Client: How does a binder grip an exposed strand edge, which offers backbone hydrogen bonds, when the helices beside it are largely greasy? That is the site on this SDR family NAD(P)-dependent oxidoreductase from Actinomycetes.

The target: MTSTLIVGGSGGLGGVIAQYFANRGDDVIITSRDKARAETIAAGIGVGVRGLALDLAQPETISASLADVAEVDNLVITAVGQAANTLAQFNIADAVTAVTMKLVGYAETVRVLPTG

The starting minibinder: MNFFIIDEKAPKEKVLEALEGGYQSAYGEDEEELEEAVEEAEESDDDVGIPPKGDKIVIFVREEVKRYSLYTFVIFDLAKDTWDVYAVVREKQ

Predicted complex (target, then binder):
């Protein structure tokens, strides 16, 4: 049984990716920062798809969020773009969030998942 | 465990190609630029920024996690007055 975790799978591209793995017969988990949204979207994709809350911007919470996730064969992270951000109008909070998610959040997610 | 980072702006066909072919990343815009940056970073012992080349400054951090190298790039484009953060994953060789 192949299992796939799609971080950010509640978005449009994430849904395409989730459908791809679900069509193969994989057990699929998709995430959103909002549990209810993740569960709603998972239900719309099909049988064997579950929703889970995960917040890449708060890496200290990732281990707990994934604590009940069993062995994962595929991890897919959908990388969101930044809002408009220029050097002339530098938004520090957005910059910190982007770096936190992409440097620390991605690494922590990979680190805490059981290896097969 | 297979690890993929898929840019939200990547064309669907590139995404499917990556998933079916086992390529760890699928890019949106700037694919050629990011591929060049990754190749330079793979050859580097340091995470020191590349000297300015034209209007761009590239800084990266490399993390080794399981069988993967995770590269996080910050790219400043002085001509466009933009900066962006990208993450790219490669399987260690």
């Amino acid at each position: 049984m192949t299992s796939t975790l799609i971080v950010g799978g509640s978005g449009g591209l994430g849904g395409v990716i989730a459908q791809y793995f679900a069509n193969r017969g994989d057990d699929v988990i998709i995430t959103s920062r909002d549990k209810a949204r993740a569960e709603t979207i998972a239900a719309g994709i099909g049988v064997g798809v579950r929703g889970l809350a995960l917040d890449l911007a708060q890496p200290e919470t990732i281990s707990a969020s994934l604590a009940d996730v069993a062995e994962v064969d595929n991890l897919v992270i959908t990388a969101v773009g930044q809002a408009a951000n220029t050097l002339a109008q530098f938004n520090i909070a957005d910059a910190v969030t982007a770096v936190t998610m992409k440097l620390v959040g991605y690494a922590e997610t990979v680190r805490v998942l059981p290896t097969g | 465990m297979n690890f993929f980072i898929i840019d939200e702006k990547a064309p669907k066909e590139k995404v499917l190609e990556a998933l079916e072919g086992g390529y760890q990343s699928a890019y949106g815009e700037d694919e050629e630029e990011l591929e060049e940056a990754v190749e330079e970073a793979e050859e580097s012992d340091d995470d020191v920024g590349i000297p300015p080349k034209g209007d761009k400054i590239v800084i990266f951090v490399r993390e080794e996690v399981k069988r993967y190298s995770l590269y996080t790039f910050v790219i400043f484009d002085l001509a466009k007055d933009t900066w962006d953060v990208y993450a790219v994953v490669r399987e260690k060789q």

Consultant: Its first strand pairs with the target's L75 to A79, while its first helix and sheet cover the flanking helices. Every structure and outcome here is computed, not measured. Substitutions are always in the binder, and each variant is compared with the template, the best design so far.

Client: Is P51I with Y68F a predicted improvement or a regression?

Consultant: An improvement, so it becomes the template. Binder Y68 has no steady contact, whereas F68 rests against target V110, plausibly because a ring without the hydroxyl suits that nonpolar patch. Position 51 stays off the interface, but its contribution cannot be separated.

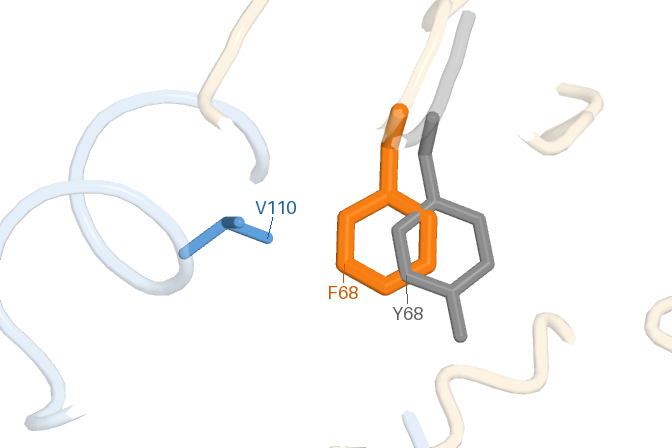
Y68F beside target V110, with the old side chain gray, the new orange and the target blue. These views use one predicted model apiece and draw its polar contacts as dashes; only those that persist from model to model count as bonds in the text.

Client: Which way would T82Q with W83N move predicted binding?

Consultant: It stays put. Binder N83 gives up tryptophan's contacts with target T86, F90 and A95, but keeps the backbone pairing with N85 and adds a hydrogen bond there. Binder position 82 only grazes the target either way. The large ring appears dispensable.

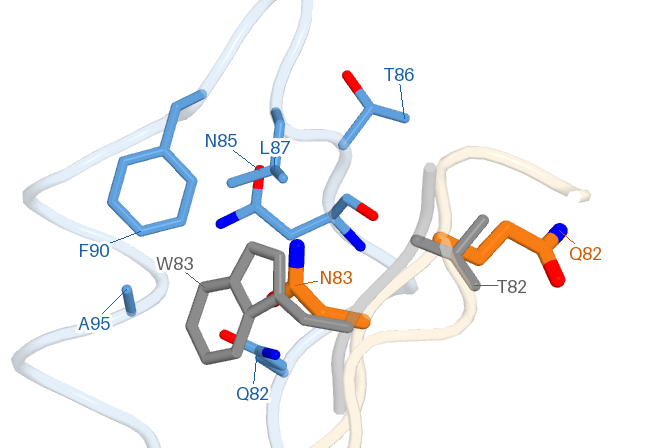
W83N and T82Q near target N85, T86, F90 and A95.

Client: Do A10I and A87E leave predicted affinity intact?

Consultant: No, it drops. Binder I10 gains contact with target L13, and E87 reaches target K102 while still touching Y106. No salt bridge appears, so the carboxylate may be partly buried without compensation, though the isoleucine could also be responsible.

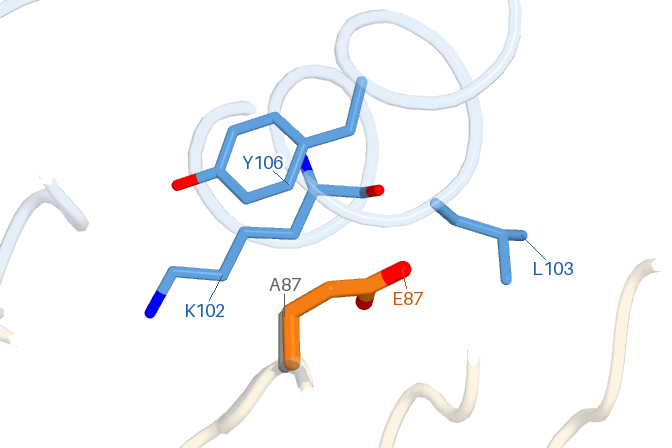
A87E near target K102, L103 and Y106.

Client: Should L16W with D84E be expected to bind worse than the template?

Consultant: No, about the same. Binder W16 keeps leucine's contact with target Y20 and adds V16, while position 84 still only brushes target Q82. This helix position seems to accept extra bulk without rewarding it.

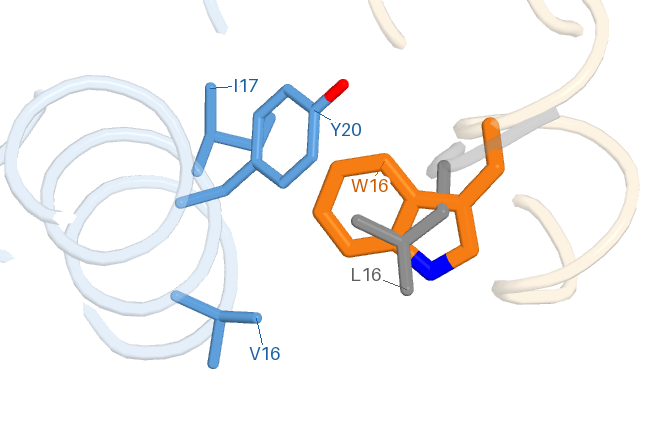
L16W beside target V16, I17 and Y20.

Client: Before I order M1V with W83L, does it hurt predicted binding?

Consultant: No, it is essentially neutral. Binder V1 keeps target V72 and trades L75 for D73, N74 and T115. Binder L83 retains target N85 and F90 along with the backbone pairing, again suggesting that tryptophan is optional.

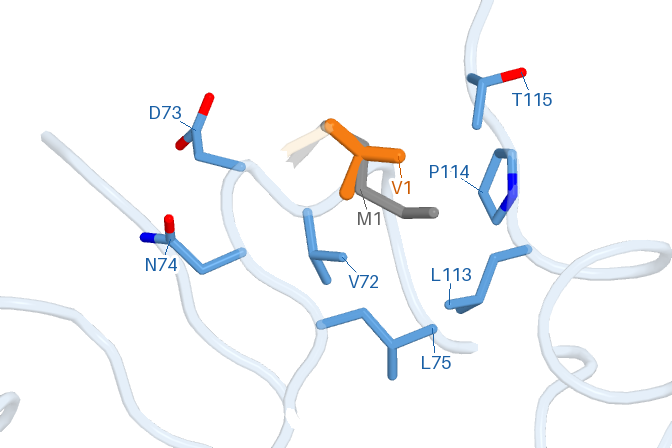
M1V among target V72, D73, N74, L75 and T115.

Client: Do the predictions make I5T with L70K an improvement or a regression?

Consultant: A regression. Binder T5 still touches target Y106, and K70 keeps Y106 and A107 while adding a hydrogen bond to the target's K102 backbone. Both put polar groups against a nonpolar helix face, where shedding water probably costs more than that bond repays.

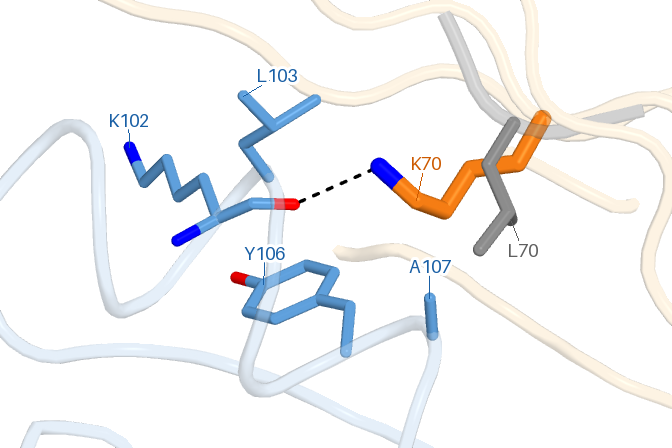
L70K near target K102, Y106 and A107.

Client: Where do F3K and T72Q take predicted binding?

Consultant: Sharply downward. Binder F3 nestles among target L75, I77 and V110; lysine loses that packing and makes only backbone bonds. Binder Q72 keeps target L103 and adds a hydrogen bond to V99. The vacated hydrophobic patch is the likelier cause.

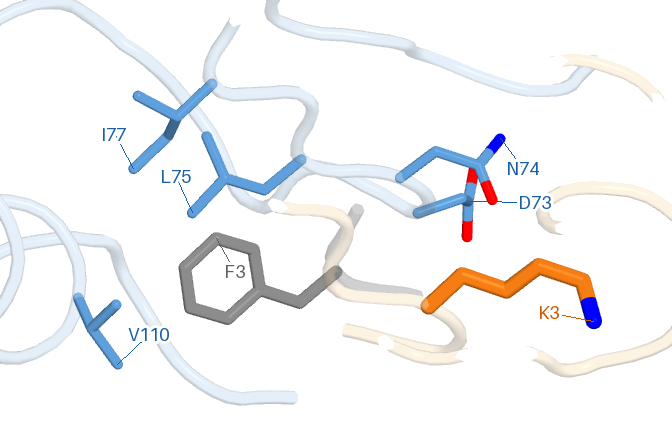
F3K beside target L75, I77 and V110.

Client: Does computed affinity survive N2M with A87L?

Consultant: No, it falls. Binder M2 keeps the strand pairing but cannot make asparagine's hydrogen bond to target N74. Binder L87 adds target I77 to its Y106 contact, yet binder I5 loses Y106, hinting at crowding. Both larger residues at 87 accompany losses, though neither comes alone.

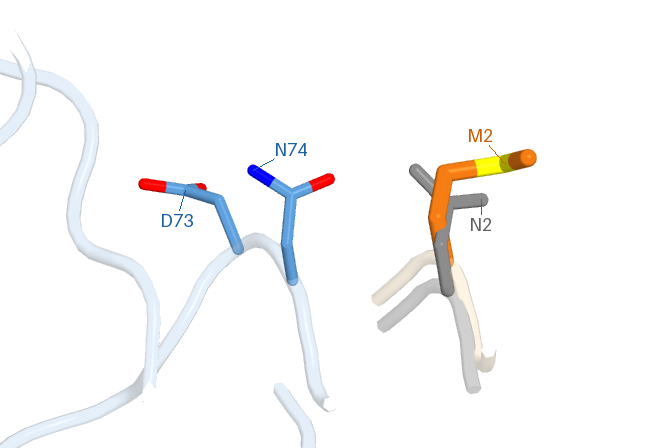
N2M beside target D73 and N74.

Client: Is N2R with F3D predicted to bind worse than the template?

Consultant: Yes, far worse. Binder R2 loses the bond to target N74 and approaches target R24, a like charge. Binder D3 keeps only target L75 of phenylalanine's three partners. Repulsion and a charge on greasy surface may both contribute.

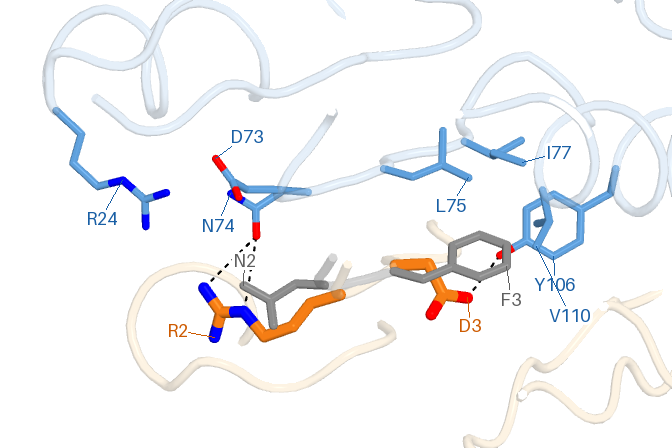
N2R and F3D near target R24, N74, L75, I77 and V110.

Client: Would F4L with L19Y harm predicted binding?

Consultant: Yes, it suffers. Binder L4 keeps its backbone bonds but loses target V76. Binder Y19 retains target F21 and hydrogen-bonds to R24, yet abandons I17 and Y20. The polar gain apparently cannot replace the lost nonpolar contacts.

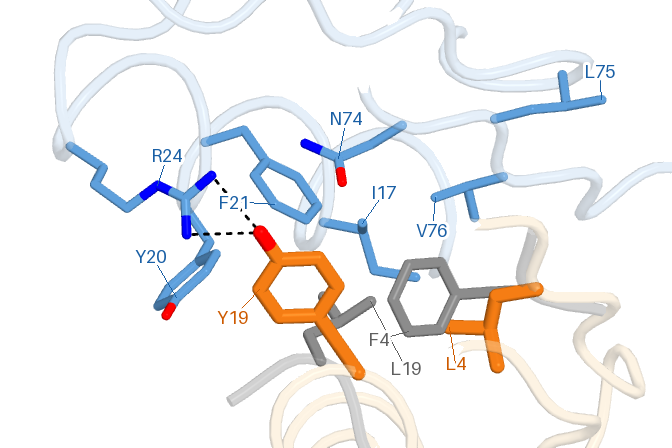
L19Y and F4L near target I17, Y20, F21, R24 and V76.

Client: Is I5L with E63I a computed step forward or back?

Consultant: Neither; it performs on par. Binder L5 keeps target Y106 and adds I77, while I63 keeps target L103 and adds A107. Binder V65 loses A107, however, so coverage may partly just change hands.

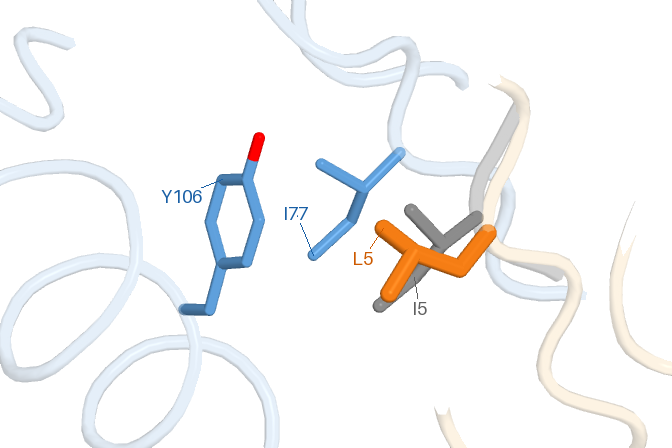
I5L beside target I77 and Y106.

Client: In which direction do L19D and T82R shift predicted binding?

Consultant: Steeply downward. Binder D19 loses all of leucine's contacts with target I17, Y20 and F21, while R82 remains peripheral. A short, charged side chain is poorly suited to that hydrophobic cluster, which probably explains the fall.

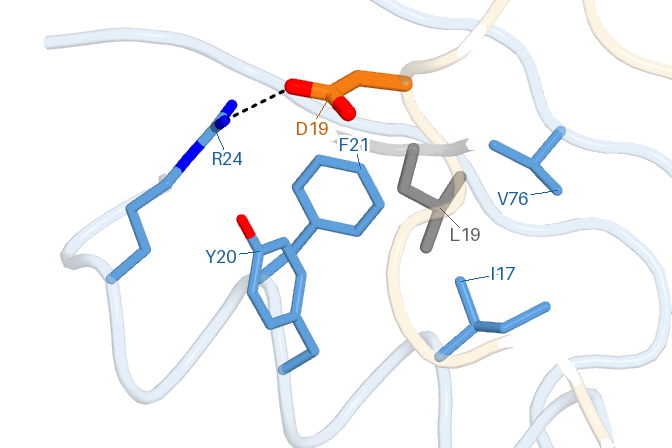
L19D near target I17, Y20 and F21.

Client: Does predicted affinity hold with A10G and F68M?

Consultant: No, it drops heavily. Binder M68 only skims target V110, where the phenyl ring sat firmly, and G10 loses alanine's faint touch on target L13. Glycine may also loosen the loop; the contacts alone hardly explain so large a loss.

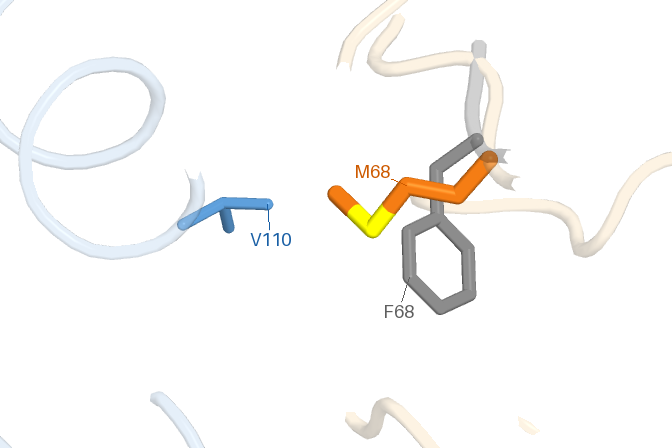
F68M beside target V110.

Client: Should we expect R67E with F76M to bind worse than the template?

Consultant: No, better, and it becomes the new template. Binder M76 touches target L87 just as phenylalanine does, and position 67 has no steady contact before or after. Binder W83 also picks up target L87, but it does so in losing variants too, so the contacts leave this gain unexplained.

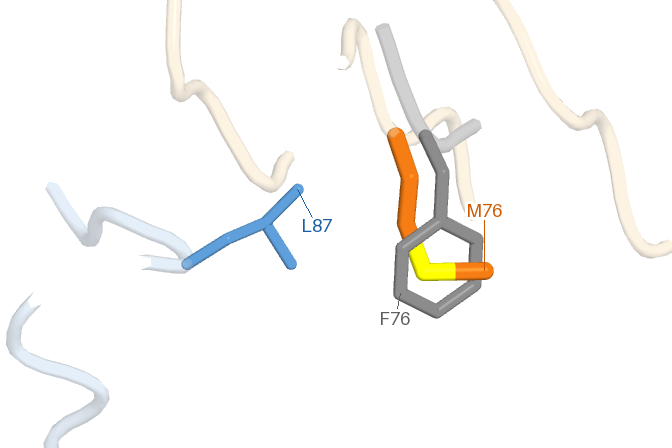
F76M beside target L87.

Client: Do M1A and L16P damage predicted binding?

Consultant: Yes, badly. Binder A1 exchanges target V72 and L75 for T115, and P16 loses target Y20. Binder V15 and L19 each shed a contact too, consistent with proline distorting their helix, though the alanine may share the blame.

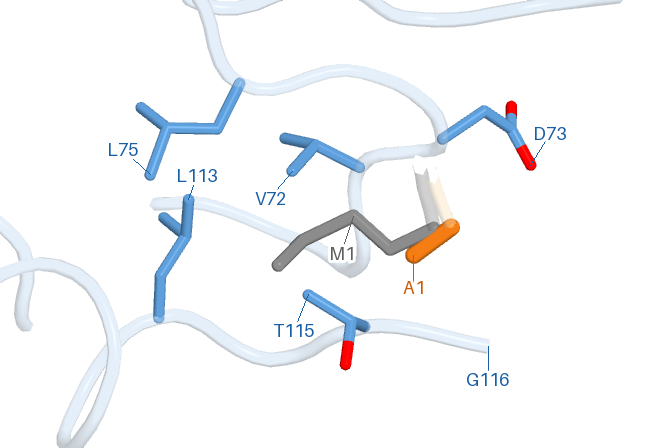
M1A near target V72, L75 and T115.

Client: Is A37L with I75V a predicted improvement or a regression?

Consultant: Neither, so the template stands. Both positions lack steady target contacts before and after, and the binder seems to tolerate these nonpolar swaps.

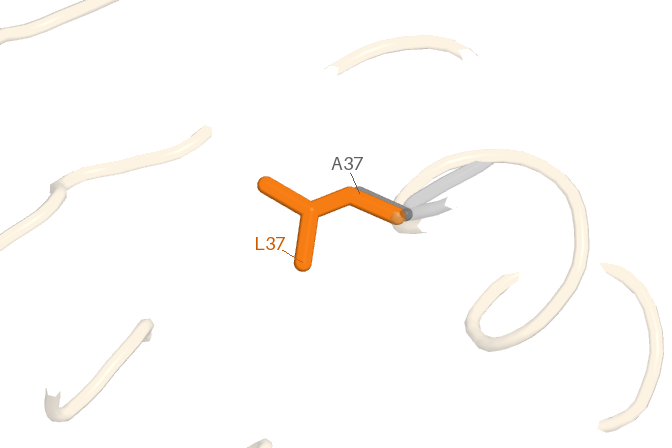
A37L, with no target residue close enough to be drawn.

Client: Which design comes out best overall?

Consultant: The one carrying P51I, R67E, Y68F and F76M, predicted to bind better than the start, with a confidently modelled interface.

Its sequence: MNFFIIDEKAPKEKVLEALEGGYQSAYGEDEEELEEAVEEAEESDDDVGIIPKGDKIVIFVREEVKEFSLYTFVIMDLAKDTWDVYAVVREKQ

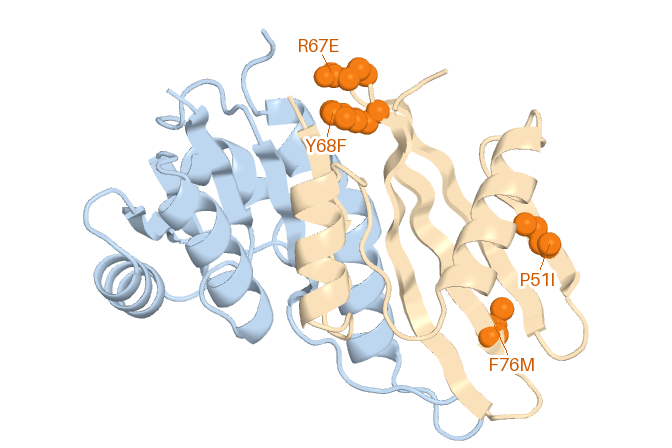
The final complex, with the target pale blue, the binder pale orange and the changed side chains as orange spheres.

Client: So what does this target want from a binder?

Consultant: Paired substitutions make each assignment an inference, but the predictions favor a strand paired along target D73 to A79, with hydrophobic side chains on both sides. In the binder, that means phenylalanine at 3 for target L75, I77 and V110, at 4 for V76, and at 68 for V110. It also means leucine at 19 for target I17, Y20 and F21, and aliphatic residues at 5 and 70 against the helix carrying Y106.

They favor keeping binder N2 for its bond to target N74, alanine at 10 and 87, and methionine at 76 together with glutamate at 67. Binder positions 1 and 83 allow some variation. They disfavor charges at 3, 19 and 70, a positive charge near target R24, proline in the first helix, and trading hydrophobic contact for an extra hydrogen bond.